The target is a bacterial dipeptidyl-peptidase SH3 domain-containing protein from Alphaproteobacteria.

Target sequence: MLAMTGPSVSADPGCLPVRGDLAHIKLAGRYFVPHYAVPMPRALKSGAILRVFGRDDAEVIADLPAGETFNVLDIAGKWSWGQLGEDGAVGYVALSDLEAA

Starting minibinder sequence: SIIYYILQFFTNAINYILIIFREAVKKKASKKLIKKLQKMAEILIEKMEKIVDENLSSSSSKYKYYKLLLKIRRKSLKELVKEAN

Structure prediction before any mutation:
């Protein structure tokens, strides 16, 4: 299980890059987790899809515009977790949908 | 390496102090308690930075990560101190 249940898991607002044990380093003064991530910007390929979880059958949050920046915060298997732009939607995008750095 | 275990300990300890400090400010705790919490946070940040500077190569990604983390924490502490006044 990639996510932990708990009261503080009050639903992420969809644009808050916090995931249980990990948060965007910009949040280090406001959200307290054991690990922080420095964003790695990557451009989106055509047809990229933002999903709730890192699985092919996960609910789709949005179809993403090609060329837009996805700020990658974590990579596991064939999935990246990150944030669209600086304050956009948070979720999972397949690594195959990201341009090389 | 034992250094990263120590650095993780400090990361967690500073988290807890900042949580407590934030709650104390919110609840308008005494100036005595606020100053004590501020001092504790400052000491932990200073000790962690010394460990980073003395044990990690300044060119390493780990050094850069911890220096950025500490910079953000110092900024957050300054903001909390201002809010407490």
């Amino acid at each position: 299980m990639l996510a932990m249940t708990g009261p503080s898991v009050s639903a992420d607002p969809g644009c808050l890059p916090v995931r249980g044990d990990l948060a965007h380093i910009k949040l280090a003064g406001r959200y307290f987790v054991p690990h922080y991530a420095v964003p790695m910007p990557r451009a989106l390929k055509s047809g990229a899809i933002l999903r709730v979880f890192g699985r092919d059958d996960a609910e789709v949050i949005a179809d993403l515009p090609a060329g837009e920046t996805f700020n990658v915060l974590d990579i596991a298997g064939k999935w990246s977790w990150g944030q669209l732009g600086e304050d956009g939607a948070v979720g999972y995008v397949a690594l195959s949908d990201l341009e090389a750095a | 390496s034992i250094i990263y275990y120590i650095l993780q300990f400090f990361t967690n300890a500073i988290n807890y102090i900042l949580i407590i400090f934030r709650e104390a400010v919110k609840k308008k705790a005494s100036k005595k308690l606020i100053k004590k919490l501020q001092k504790m946070a400052e000491i932990l940040i200073e000790k962690m930075e010394k460990i980073v500077d003395e044990n990690l190569s300044s060119s390493s990604s780990k050094y850069k990560y911890y220096k950025l983390l500490l910079k953000i924490r110092r900024k957050s502490l300054k903001e909390l101190v201002k809010e407490a006044n």

Every structure and outcome here is computed rather than measured, with each effect judged by comparing predicted interfaces.

Grafting R73Y onto the starting design greatly improves its predicted grip on the target. The arginine, on binder helix 3, only grazes target A28, F32 and Y36, whereas the tyrosine settles against target A28 and G29. An aromatic ring plausibly suits these small residues, which leave it room to approach the backbone. Helix 1 adjusts too: binder N12 meets target F32, and binder N15 trades its hydrogen bond to the target's V33 backbone for bonds to the G29 backbone and Y36. Binder L18 loses target F32, and binder L69 loses target Y36. This candidate becomes the working design.

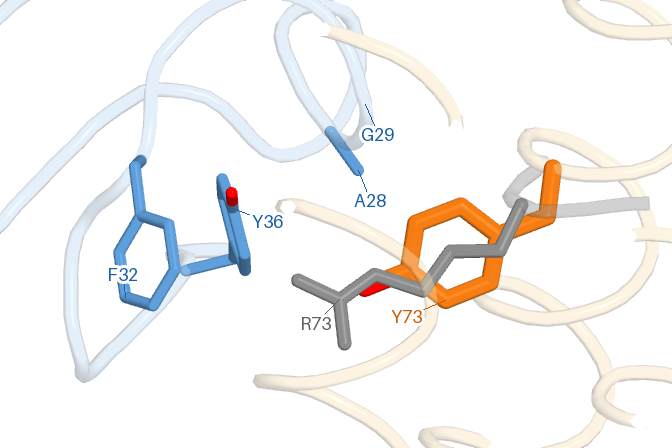
R73Y near target A28, G29, F32 and Y36, with the old side chain in gray, the new one in orange and target residues in blue. These views use one predicted model apiece and draw its polar contacts as dashes; a bond that most other predictions lack is treated as absent in the text.

Versus the working design, the I72V/S76R candidate is predicted to be the stronger binder. On helix 3, the smaller valine keeps the isoleucine's contacts with target I25 and K26 and adds A28. Binder S76 has no lasting contact at this stage, while the longer arginine reaches target G29 and R30, despite sharing R30's positive charge. Meanwhile, binder R22 gives up its own approach to target R30 and its hydrogen bond to the G29 backbone. Better packing may explain the gain, but neither mutation can be credited alone. Both join R73Y in the working design.

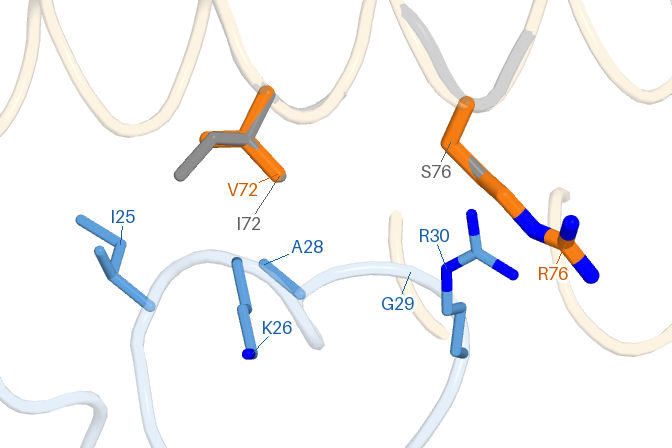
I72V/S76R with target I25, K26, A28, G29 and R30, the old binder overlaid on the new pose.

The way I read the prediction, L68F is a large loss for binding. Leucine and phenylalanine at this helix 3 position both lie against target I25 and V38, but farther along the helix, binder R76 loses contact with target G29. The bulkier ring may shift how the helix sits, although the contacts hardly account for so large a drop. The working design keeps L68.

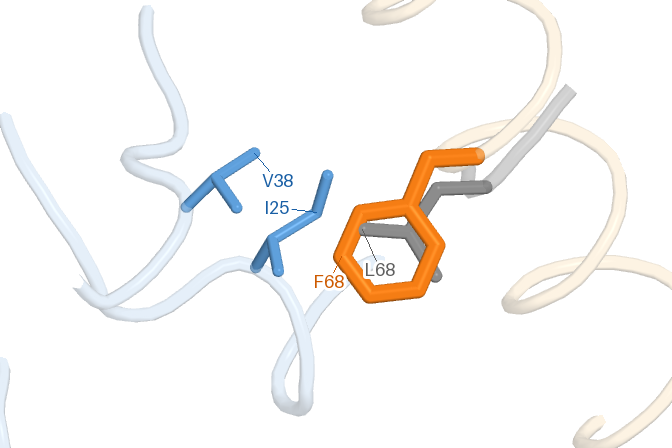
L68F beside target I25 and V38.

Putting R76K into the working design sharply loosens its modelled grip. The arginine rests against target G29 and R30, but with lysine the binder cannot be placed reliably, so there are no new contacts to inspect. Since both residues are positive, charge alone is evidently not enough here. Lysine may lack the broad, flat packing surface of arginine's guanidinium group. R76 stays.

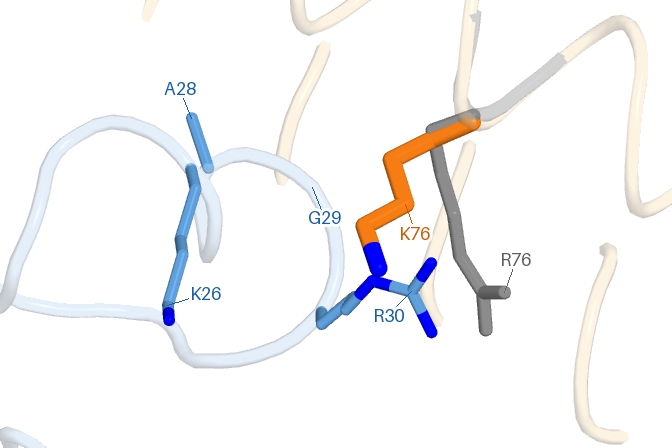
R76K overlaid on the earlier design's pose, near target K26, A28, G29 and R30.

Compared with the working design, the Y16V/K36M candidate is expected to bind about equally well. On helix 1, Y16 touches target M4, and the valine that replaces it touches target F32 instead. Binder position 36, on helix 2, makes no consistent contact as lysine or methionine. One hydrophobic contact may simply compensate for the other. Neither mutation is carried forward.

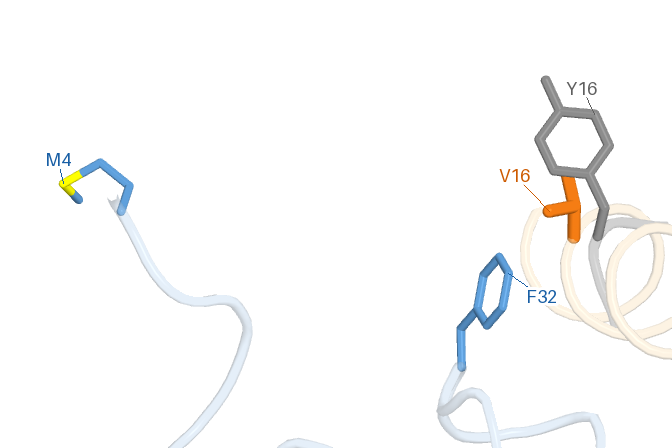
Y16V with target M4 and F32.

As I see it, E23D makes no real difference to predicted binding. The mutation shortens an acidic side chain on helix 1 while preserving its charge. Neither version holds on to the target, so there is probably little to gain or lose, and the working design retains E23.

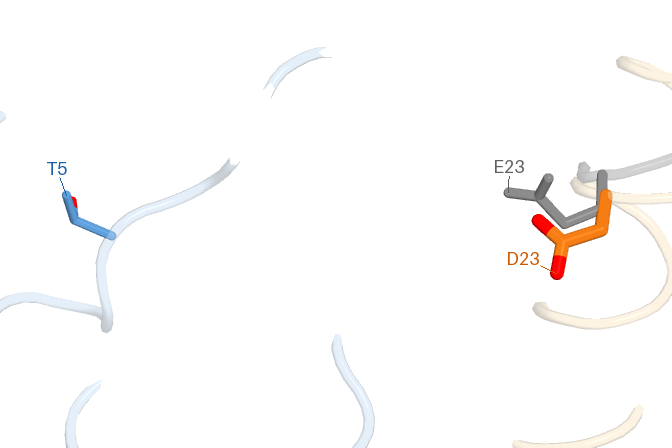
E23D shown with target T5.

Adding V25I to the working design leaves its computed grip essentially unchanged. This binder position on helix 1 has no settled contact with the target before or after the mutation. The extra carbon of isoleucine presumably finds no target surface to cover, and the candidate is set aside.

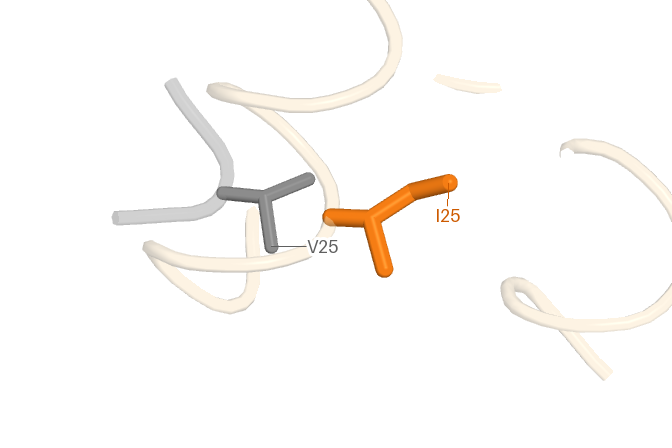
V25I on the binder, with no target residue near enough to be drawn.

Against the working design, the N12F/E23K candidate is modelled as a comparable binder. Both mutations lie on helix 1. Binder N12 already leans on target F32, and phenylalanine does the same, so pairing the aromatic rings brings no evident reward. Binder position 23 stays out of the interface even with its charge reversed. Neither mutation is kept.

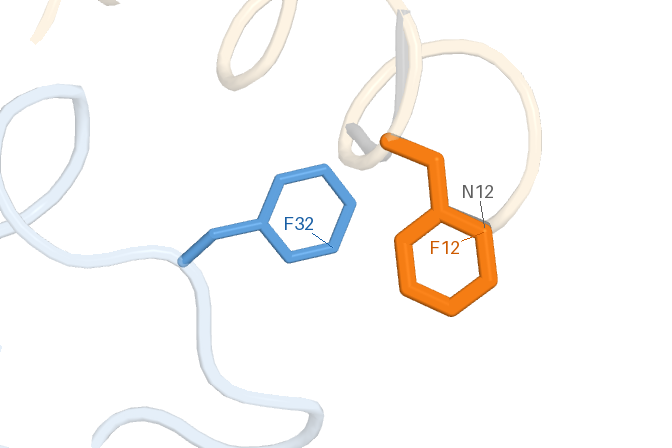
N12F next to target F32.

My reading is that K36M on its own is a non-event for predicted binding. Replacing this helix 2 lysine with methionine removes a positive charge, but neither side chain engages the target. The result agrees with the earlier Y16V/K36M candidate and suggests that K36M was not masking an effect of Y16V there. The working design stays as it is.

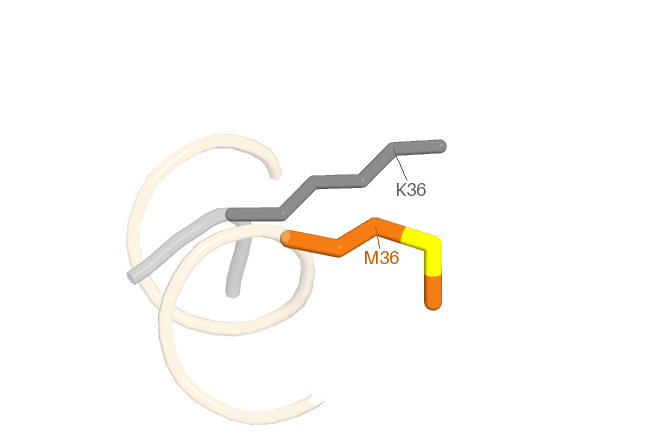
K36M on the binder, with no target residue within drawing range.

Introducing F21L/V72E greatly weakens the working design's predicted hold. Binder position 21, on helix 1, has no stable target contact in either form. At binder position 72, glutamate still meets target I25 and K26 but loses A28. Binder I19 also comes away from target R30, and binder L68 from target I25. The likely cost is a charged carboxylate in a largely nonpolar contact, although F21L could contribute by disturbing the binder's own fold. Both mutations are dropped.

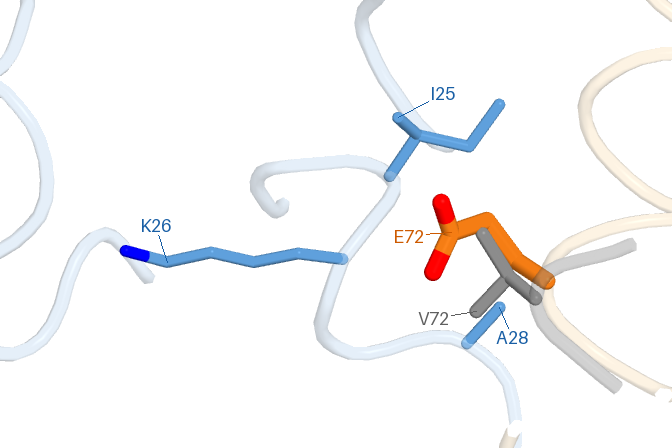
V72E among target I25, K26 and A28.

Next to the working design, the Y65L/L68K candidate is predicted to be a far weaker binder. Binder Y65 and L68, about a turn apart on helix 3, both cover target I25 and V38. After the mutations the binder adopts a different pose, with L65 just brushing target H35 and K68 finding no regular partner. Shrinking one side chain and charging the other probably uncovers this hydrophobic patch, though their effects cannot be separated. Y65 and L68 remain.

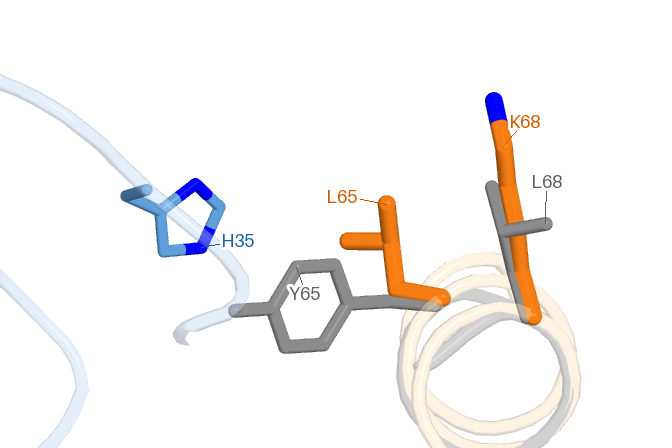
Y65L/L68K near target H35, with the old binder superimposed on the new pose.

To my eye, L18M/R76F is roughly neutral for modelled binding. Methionine on helix 1 preserves the leucine's contact with target G29, and phenylalanine covers target G29 and R30 as the arginine does, without the neighbouring like charge. Elsewhere, binder R22 gains a hydrogen bond to the target's R30 backbone, bringing its own positive charge close, and binder Y65 reaches target Y36. Binder N15 stops packing against target Y36, and binder I19 against target R30.

Taken with R76K, this suggests that a flat packing surface matters more than charge at binder position 76, with the caveat that L18M comes along in the same candidate. The working design keeps L18 and R76.

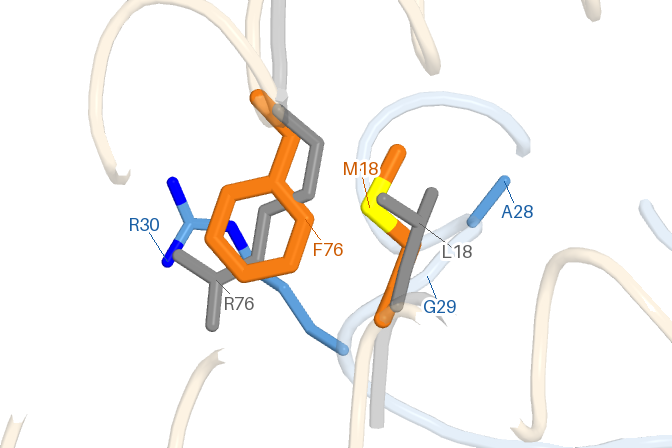
L18M/R76F around target A28, G29 and R30.

Grafting E23S onto the working design leaves its expected grip about the same. Serine is small and uncharged, and like the glutamate it forms no persistent target contact. Together with the aspartate and lysine candidates, this implies that the interface is largely indifferent to charge at this helix 1 position. The mutation is not adopted.

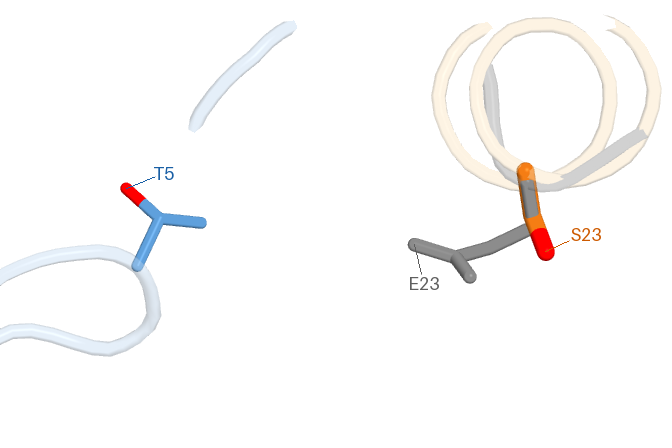
E23S shown with target T5.

Versus the working design, the L18K candidate is computed to bind much more weakly. The leucine sits against target G29, whereas the lysine version yields no trustworthy bound arrangement. Glycine has no side chain, so a residue touching it lies close to the target's backbone. Uncharged leucine or methionine seems to suit that spot, while lysine may pay for burying its charge near target R30. L18 is retained.

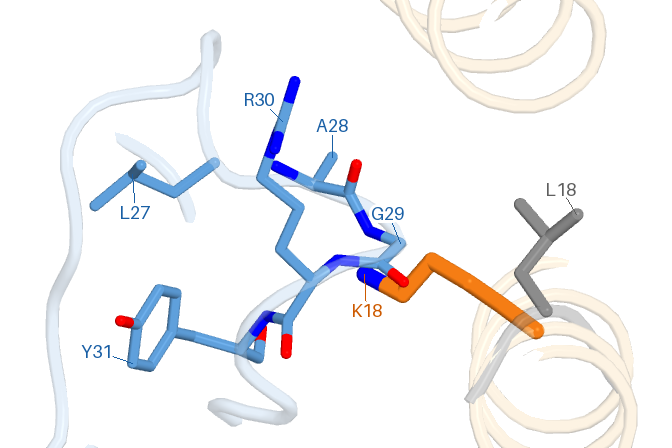
L18K placed on the earlier design's pose, alongside target L27, A28, G29, R30 and Y31.

The way I see it, L68M/L69S is a major loss for predicted binding. In the working design both helix 3 leucines press against target I25, and L68 also reaches target V38. The candidate's position on the target is too uncertain to give contacts. A more flexible methionine beside a small, polar serine probably makes a poorer hydrophobic surface, but either mutation could dominate. Both leucines stay.

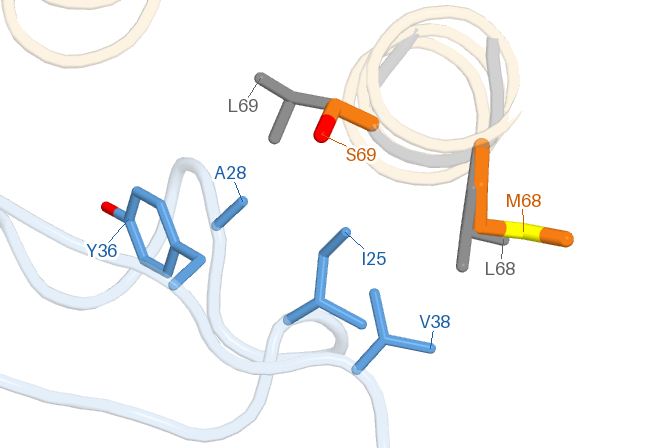
L68M/L69S overlaid on the earlier design's pose, with target I25, A28, Y36 and V38.

Building V72Y into the working design severely loosens its predicted grip. Valine nestles among target I25, K26 and A28, and with tyrosine no dependable pose emerges. The ring may simply be too large for the space. Tyrosine is favored next door at binder position 73, but adjacent residues in a helix point about 100 degrees apart and can face quite different surroundings. The candidate is discarded.

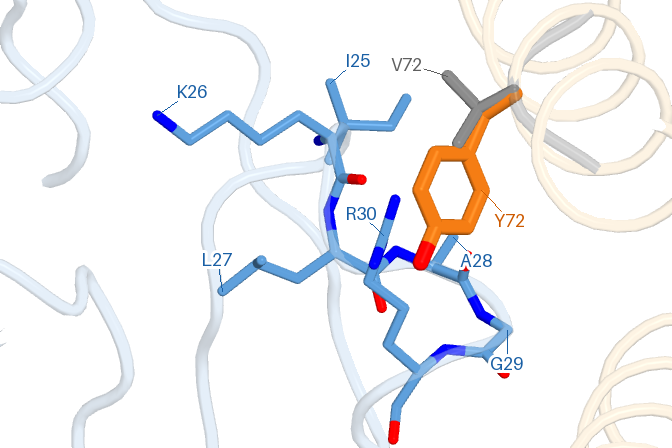
V72Y superimposed on the earlier design's pose, beside target I25, K26, L27, A28, G29 and R30.

Relative to the working design, the V72T candidate is expected to be a much weaker binder. Threonine has nearly the shape of valine, with a hydroxyl replacing one methyl group, yet the packing against target I25, K26 and A28 gives way to an uncertain placement. Because size barely changes, the result points to polarity: a hydroxyl is costly to bury without a hydrogen-bond partner. The working design keeps V72.

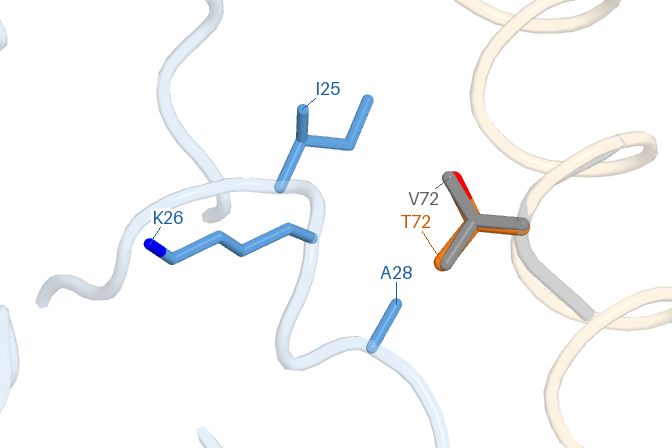
V72T set on the earlier design's pose, with target I25, K26 and A28.

As I read it, V72G is a heavy loss for modelled binding. Glycine removes the side chain that fits against target I25, K26 and A28, and the binder no longer takes up a convincing position. The mutation probably leaves a gap at the interface, and glycine's flexibility may also destabilize helix 3. It is not carried forward.

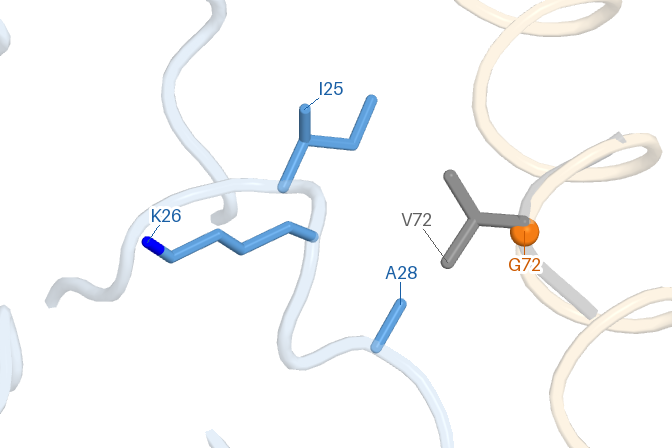
V72G overlaid on the earlier design's pose, near target I25, K26 and A28.

Adding L68S to the working design greatly reduces its computed hold on the target. Leucine spans target I25 and V38, while the serine candidate has no reliably predicted pose. A short, polar side chain is presumably unable to cover those hydrophobic residues. Since the larger phenylalanine also fares badly, this position appears to depend on shape as well as nonpolar character. L68 stays.

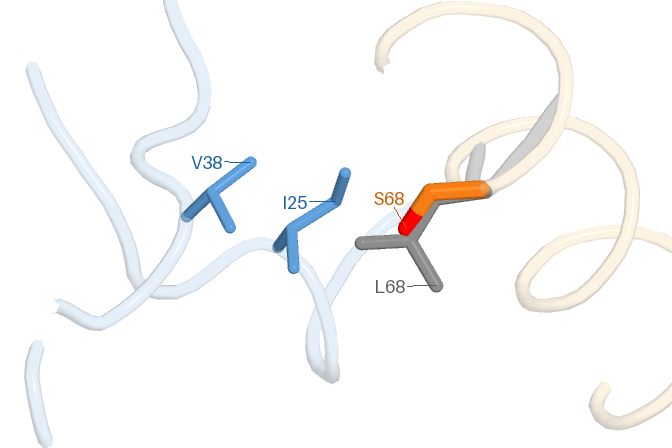
L68S placed on the earlier design's pose, beside target I25 and V38.

The best design overall is the starting sequence with I72V/R73Y/S76R. It is predicted to bind far better than the start, and its interface is modelled with confidence.

Final sequence: SIIYYILQFFTNAINYILIIFREAVKKKASKKLIKKLQKMAEILIEKMEKIVDENLSSSSSKYKYYKLLLKVYRKRLKELVKEAN

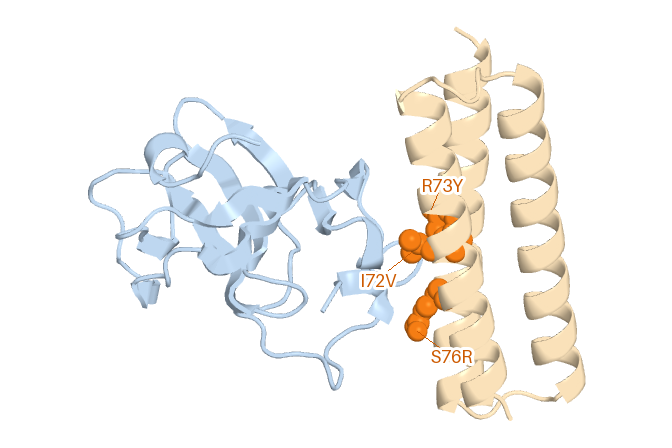
The whole final complex, with the target in pale blue, the binder in pale orange and the side chains changed by I72V/R73Y/S76R as orange spheres.

For this target, the predictions favor a binder whose helix 3 lays closely fitted nonpolar side chains over target I25 and V38, then follows the target loop from A28 to R30. Binder Y65, L68 and L69 cover the hydrophobic end. The case for leucine at 68 is the clearest, since 65 and 69 change only alongside it. Binder position 72 does best with a compact hydrophobic residue such as valine, and tyrosine at 73, against target A28 and G29, gives the only gain traceable to a single mutation. Binder position 76 appears to want a broad, flat group over target G29 and R30, supplied by arginine or, in company with L18M, phenylalanine. Binder E79 forms a salt bridge with target R30, though no candidate tests its value.

Helix 1 supplies the other side of the interface. The predictions favor an uncharged, hydrophobic residue at binder position 18, against target G29. Binder N12, N15 and I19 gather around target F32, and N15 also hydrogen-bonds to the target's G29 backbone and Y36, although N15 and I19 are never mutated. The substitutions tried at binder positions 12 and 16, and away from the interface at 23, 25 and 36, make little predicted difference.

The changes to avoid are lysine at binder positions 18 or 76, phenylalanine or serine at 68, and tyrosine, threonine or glycine at 72. The paired mutations also argue against putting a charge at 68 or 72. At these central positions, even a swap that looks conservative can cost much of the predicted binding.